The target is Mini-ribonuclease 3 from Eubacteriales Family XIII. Incertae Sedis.

Target sequence: MINIDNVQTATLAFLGDAVYEKAVRRMLVENGLNQADRLHRAAVKYVSAEGQSRAAAELCKGFLTEEEVRLVKRARNHKTTSHPRHVDPRKYKMATGFEALIGYLDLKGDEERLNQVISQSVHIINGRSSSAQKKAAGIDTATADREKE

Starting minibinder sequence: MLEELKKEFRELMKKINKGMKVSDEVYEELAEVIAGLRYLRVPSEDYEALKEKYGEANVPPDLLEEYKKEAEELKEKFEKIKEKIKEEQEKRKQ

Modelled complex:
Amino acid sequence: MINIDNVQTATLAFLGDAVYEKAVRRMLVENGLNQADRLHRAAVKYVSAEGQSRAAAELCKGFLTEEEVRLVKRARNHKTTSHPRHVDPRKYKMATGFEALIGYLDLKGDEERLNQVISQSVHIINGRSSSAQKKAAGIDTATADREKE
Amino acid sequence: MLEELKKEFRELMKKINKGMKVSDEVYEELAEVIAGLRYLRVPSEDYEALKEKYGEANVPPDLLEEYKKEAEELKEKFEKIKEKIKEEQEKRKQ
């Protein structure tokens, strides 16, 4: 049995990249998008570093538990400076944090929390307003109130 | 409300898959509707199960309000997409 606490954040991000991409692609295909050459473009807003970075930043503002926030921040801060240098490093590092969280939840077997995080991430990336996000977080606060300041 | 939206969405997707042309912008907006329907904060299956078990009047008011709000937002988005498709079709005829 794997001890998740010993898994490097880069390894969690490696797993989370695939887990999240599969979830997005399955969502699109299951619901009728059947033009393969257009599917890549339809998926990009959700799976890009920009989308993932935006989702992670918003998730940390009250949706995630303290443990989850610490994981995102640890993964964000762990990466070496050698690569990549072609993109805004803050977006890339935050996207790595996002993927590490997804990988952690998947490897932990927490399907319910994984689904909740993916659901909220998709809503954030679709550009929903802050009031909708606050209302969604408020509905979840019955279990998360202890972890807010 | 969401069941009607899902039915209309499936009918539109059938037309597109049979050759109805839509722009890349519309195709991406359809993906946004798919994302909303797939990741509802109150999944329609959960809402229907609660309604069946307890009756609609006994569904917790906050869940009912959230369900209705999400459904209305998705319906508005879908209506705007249908308007864009009509506009694109008219431009093709010119």

The structures and the direction of every change in binding were computed, and none was checked by experiment.

## Design 1: Tyr27Leu and Ile34Tyr

In the starting binder, the first reference, Tyr27 lay against target Leu33, Gln35 and Arg38 and hydrogen-bonded to the backbone of Asn34 and Gln35. Binder Ile34 touched target Met27, Asn31 and Leu33. Together, Tyr27Leu and Ile34Tyr were predicted to weaken binding greatly. No reliable pose emerged, so lost hydrogen bonds at position 27 and crowding at 34 are only possible explanations.

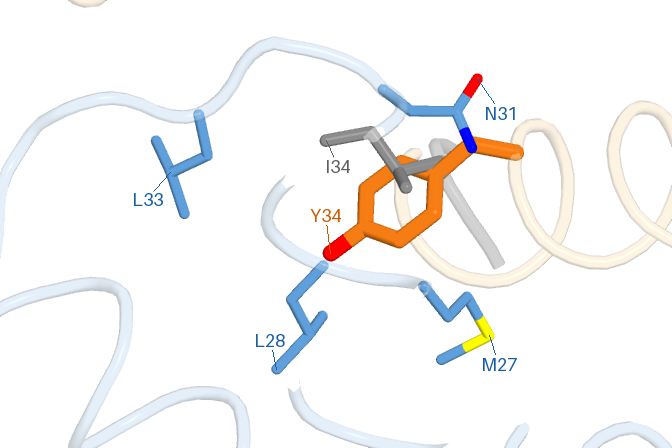
Ile34Tyr near target Met27, Leu28, Asn31 and Leu33, with the old side chain gray, the new one orange and target residues blue. Dashes in these pictures mark polar contacts in a single prediction; the text counts only contacts that most of the models share.

## Design 2: Arg41Lys

Binder Arg41 only grazed target Gln120 and His123. Changing it to lysine was predicted to be neutral. Lysine rested against target His123, but keeping the same charge at a marginal contact probably changed little.

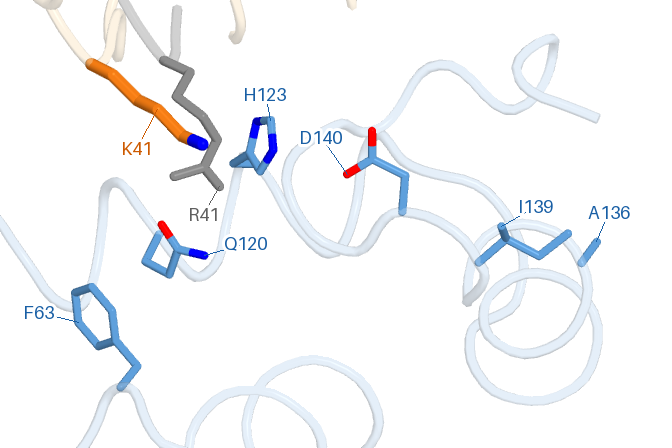
Arg41Lys, with target residues including Gln120 and His123.

## Design 3: Glu28Arg

Glu28Arg reversed the charge of a binder residue lying against target Arg41. The modelled interaction stayed about as strong. The new arginine scarcely reached target Arg41 and Ala42, suggesting that the original contact was dispensable.

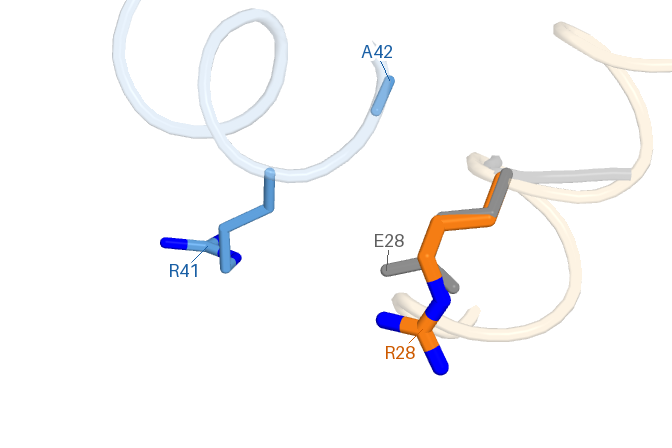
Glu28Arg beside target Arg41 and Ala42.

## Design 4: Ala31Phe and Gly36Thr

These mutations enlarged two small binder residues: Ala31, which brushed target Leu28, Leu33, Ala42 and Tyr46, and Gly36, which just reached target Asn126. The design was predicted to bind worse, and its pose was uncertain. Either larger side chain may have lacked room.

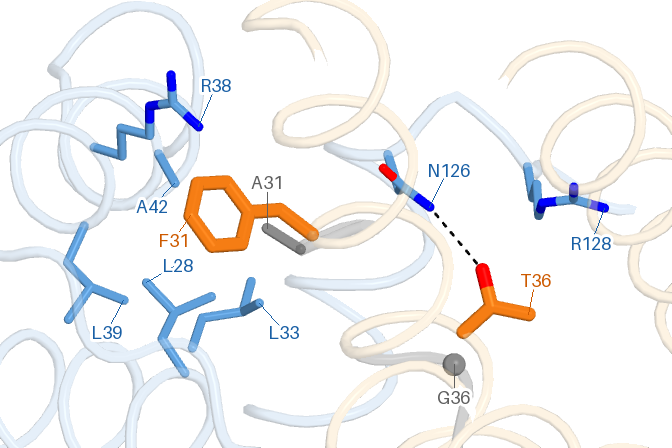
Ala31Phe and Gly36Thr, with target residues including Leu28, Leu33, Ala42 and Asn126.

## Design 5: Ala35Val

Binder Ala35 sat against target Met27 and Tyr46. Valine here was expected neither to help nor to hurt. It kept both contacts and added target Val122, while binder Ile34 lost target Leu33, so gain and loss may have cancelled.

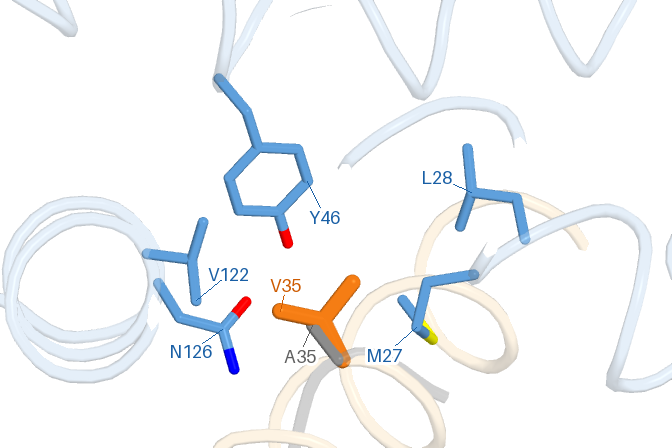
Ala35Val, with target residues including Met27, Tyr46 and Val122.

## Design 6: Arg38Ile

Arg38Ile replaced a long, charged binder side chain that leaned on target Met27. The modelled interaction became much stronger, and this design became the reference.

Isoleucine touched target Ser119, and the surrounding contacts shifted. Binder Glu32, Ile34 and Ala35 gained packing against target Lys45, Leu28 and Val122, respectively, while binder Ala35 and Tyr39 lost target Met27, and Tyr39 also lost target Ile118. A nonpolar side chain probably suited this largely hydrophobic patch better than a charge, which is costly to shield from water.

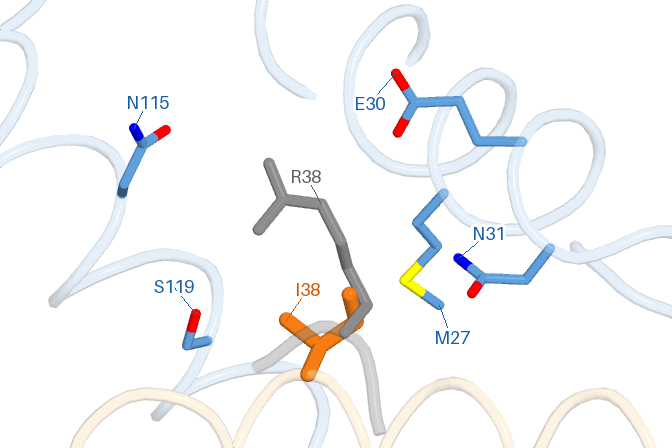
Arg38Ile, with target residues including Met27, Glu30 and Ser119.

## Design 7: Ile34Gln and Asp46Glu

Binder Ile34 now touched target Met27, Leu28, Asn31 and Leu33, whereas binder Asp46 had no consistent partner. Combining Ile34Gln with Asp46Glu was predicted to be beneficial, and both were carried forward.

Gln34 kept most of the packing and added hydrogen bonds to target Asn31 and the backbone of target Met27. Binder Lys6 and Arg10 also engaged Asn31, although binder Ser23 and Glu28 let go of target Arg38 and Arg41, respectively. Glu46 made no lasting contact, so the new hydrogen bonds are a plausible explanation, but neither mutation was tested alone.

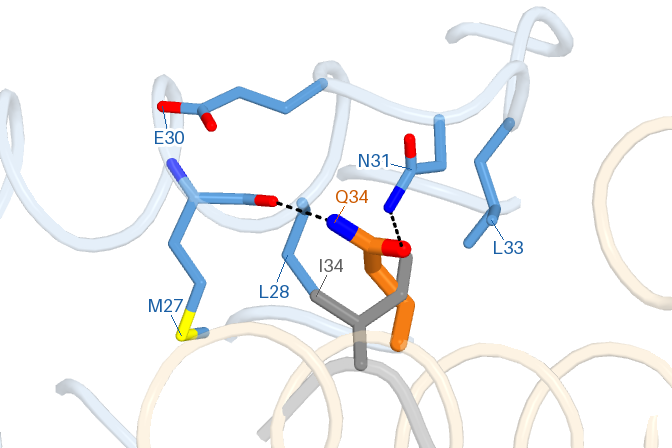
Ile34Gln among target Met27, Leu28, Glu30, Asn31 and Leu33.

## Design 8: Glu73Trp

In the reference, binder Glu73, on the third helix, had no stable contact with the target. Tryptophan left predicted binding essentially unchanged. Its ring lay against target Arg128, and binder Glu70 traded a hydrogen bond to target His123 for a salt bridge with Arg128, apparently for no net gain.

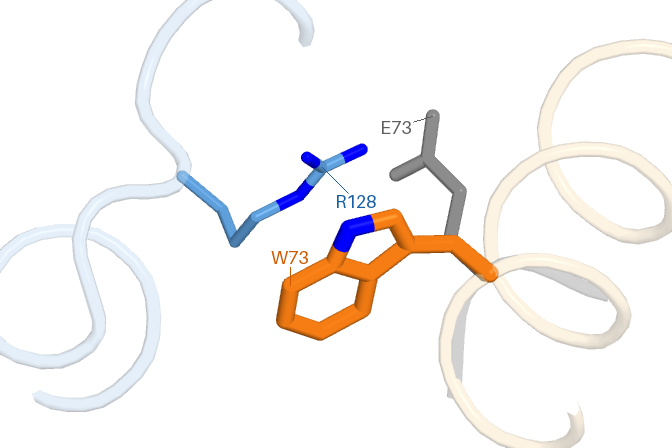
Glu73Trp and target Arg128, with the old binder overlaid on the new pose.

## Design 9: Glu32Asn and Ala35Ser

Binder Glu32 formed a salt bridge with target Lys45, a hydrogen bond to Ser129 and a backbone hydrogen bond to Asn126. Binder Ala35 touched target Met27 and Tyr46. Mutating them to asparagine and serine was expected to hurt.

Asn32 made only glancing contacts, while Ser35 stayed against target Met27 and hydrogen-bonded to Tyr46 and Asn126. Those bonds may not have repaid the cost of burying a hydroxyl, though that effect cannot be separated from the losses at position 32.

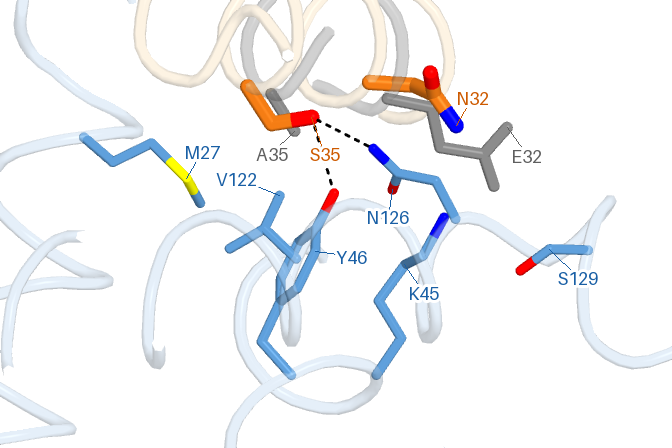
Glu32Asn and Ala35Ser, with target residues including Met27, Lys45, Tyr46 and Asn126.

## Design 10: Phe9Leu

Phe9, on the binder's first helix, rested on target Asn31 and Leu33. With leucine in its place, the modelled interaction got weaker. Leucine hardly reached Asn31 and lost Leu33, and binder Lys6 also lost Asn31. The ring's greater reach probably mattered for covering this target loop.

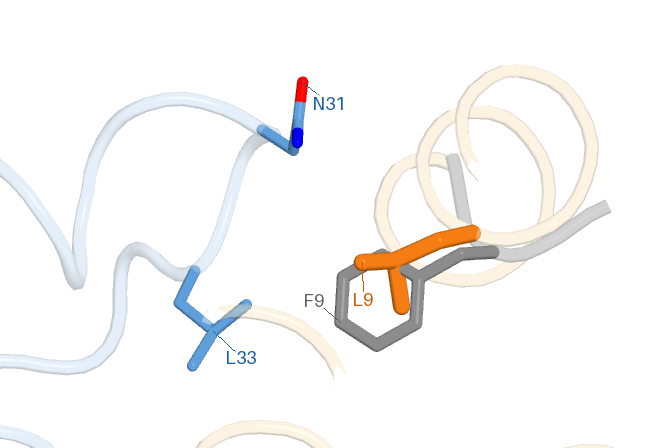
Phe9Leu beside target Asn31 and Leu33.

## Design 11: Arg41Lys

Arg41Lys came up again, this time with binder Arg41 forming a salt bridge to target Glu30. The mutation was predicted to be neutral. Lysine found no steady partner, but new contacts elsewhere, including a salt bridge from binder Glu70 to target Arg128, may have compensated.

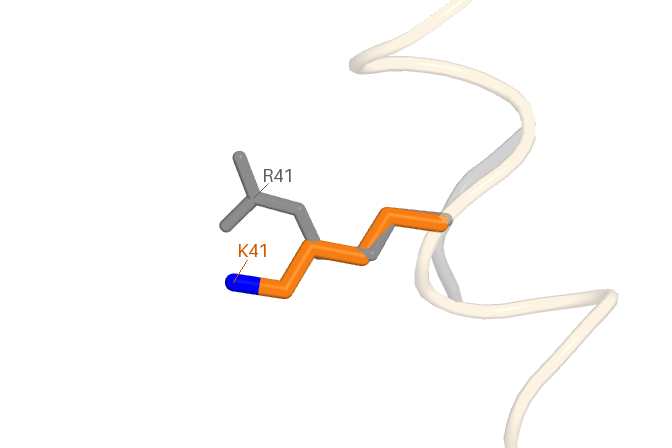
Arg41Lys, with the old binder overlaid on the new pose.

## Design 12: Ile38Phe

Binder Ile38, by now touching target Met27 and Glu30, was changed to phenylalanine. The design was predicted to bind better and became the reference. The ring contacted target Met27, Ile118, Ser119 and Val122, and binder Gln34 gained packing against Met27. A larger nonpolar side chain likely filled this patch more completely.

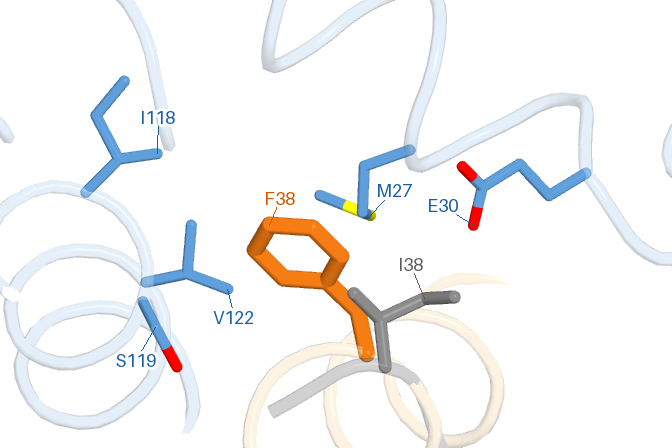
Ile38Phe among target Met27, Glu30, Ile118, Ser119 and Val122.

## Design 13: Tyr27His and Glu32His

Histidine replaced both binder Tyr27, which held target Leu33, Asn34, Gln35 and Arg38, and binder Glu32, which bonded to target Lys45 and Asn126. The pair was predicted to be strongly deleterious.

His27 retained only target Arg38, losing both hydrogen bonds to the loop backbone, and binder Phe9 lost target Leu33. His32 stayed with target Asn126 but formed no salt bridge. Both designs that removed Tyr27 fared very poorly, suggesting that its ring and hydroxyl anchor the loop, although each carried a second mutation.

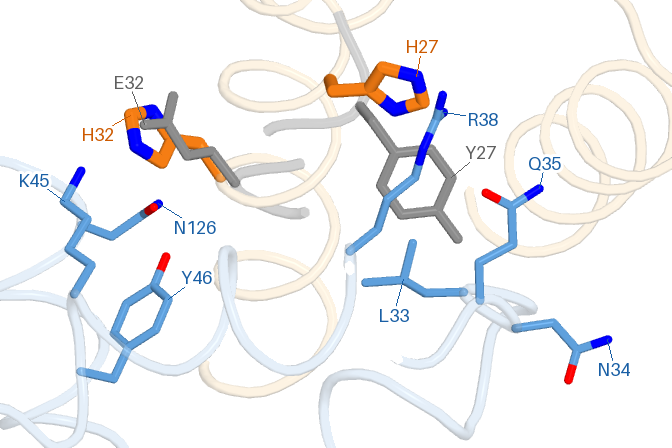
Tyr27His and Glu32His, with target residues including Leu33, Gln35, Arg38, Lys45 and Asn126.

## Design 14: Lys6Glu

Binder Lys6 lay against target Asn31. Swapping it for glutamate made little difference to predicted binding. Glutamate kept the contact and added a hydrogen bond to Asn31, which perhaps just replaced a bond to water.

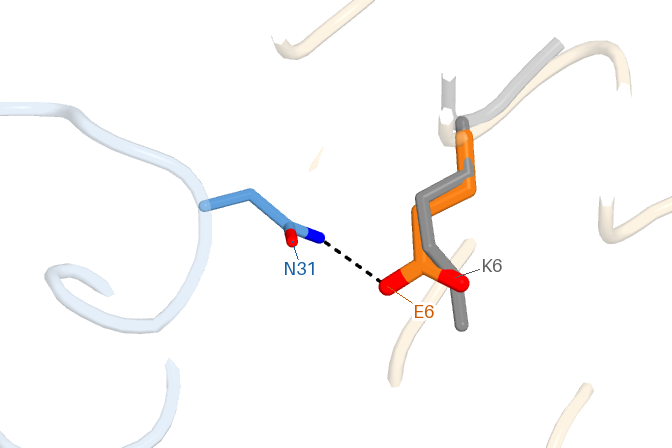
Lys6Glu beside target Asn31.

## Design 15: Pro43Leu

Pro43, in the binder's second helix, had no persistent target contact. Pro43Leu was predicted to strengthen binding and joined the reference.

Leucine had no regular partner either, so direct contact does not explain the result. Elsewhere, binder Glu28 gained a salt bridge to target Lys45, and binder Tyr39 and Val42 reached target Gln120 and Gln116, while binder Ala35 and Phe38 lost target Tyr46 and Val122, respectively. Proline restricts the backbone, so removing it may have let the helix settle differently.

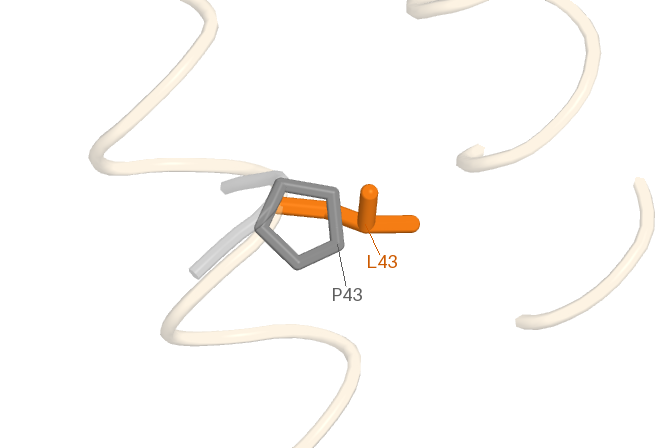
Pro43Leu, with the old binder overlaid on the new pose.

## Design 16: Glu32Lys

Glu32Lys reversed the charge of the binder residue that paired with target Lys45 and contacted target Asn126. The modelled interaction held roughly steady, and the reference was kept. Lysine packed against Lys45 but lost the salt bridge and the Asn126 contacts. These were apparently dispensable here, possibly because binder Glu28 also paired with Lys45.

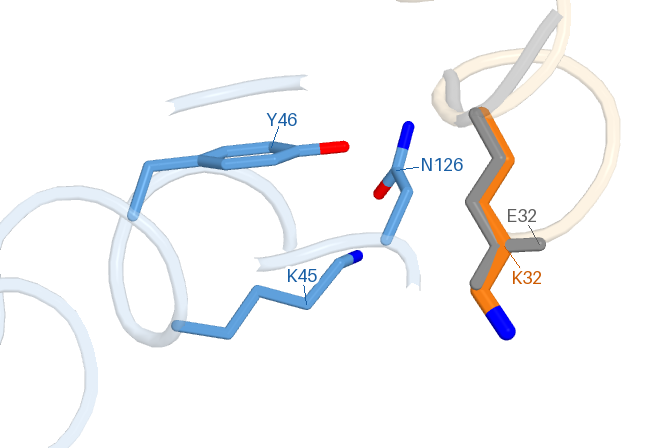
Glu32Lys near target Lys45, Tyr46 and Asn126.

## The final design

Design 15 ranked best overall. It carried Ile34Gln, Arg38Phe, Pro43Leu and Asp46Glu, had a confidently modelled interface, and was predicted to bind far better than the start.

Final sequence: MLEELKKEFRELMKKINKGMKVSDEVYEELAEVQAGLFYLRVLSEEYEALKEKYGEANVPPDLLEEYKKEAEELKEKFEKIKEKIKEEQEKRKQ

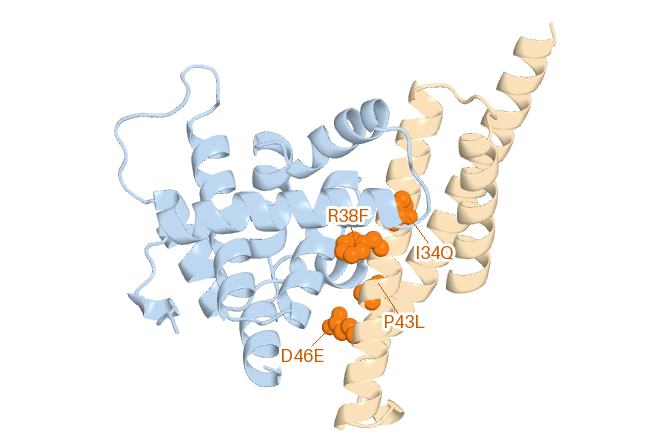
The final complex, with the target pale blue, the binder pale orange and side chains that differ from the start as orange spheres.

## What this target wants

The predictions favor an interface carried by the binder's second helix. The clearest preference is for a hydrophobic residue at position 38, facing target Met27, Ile118 and Ser119: phenylalanine ranked above isoleucine, and isoleucine far above arginine. Along the target loop from Asn31 to Gln35, they favor binder Phe9 for packing and, on the evidence of paired mutations, Tyr27 and Gln34, which combine packing with hydrogen bonds to the target backbone. Leucine is preferred to proline at binder position 43, probably through an indirect effect.

The predictions argue against shrinking binder Phe9 and, less certainly, against replacing Tyr27, enlarging Ala31 and Gly36 together, or combining Asn32 with Ser35. Single changes to the binder's charged residues at 6, 28, 32, 41 and 73 mattered little, so the models favor filling the hydrophobic patch and holding the loop over tuning individual salt bridges.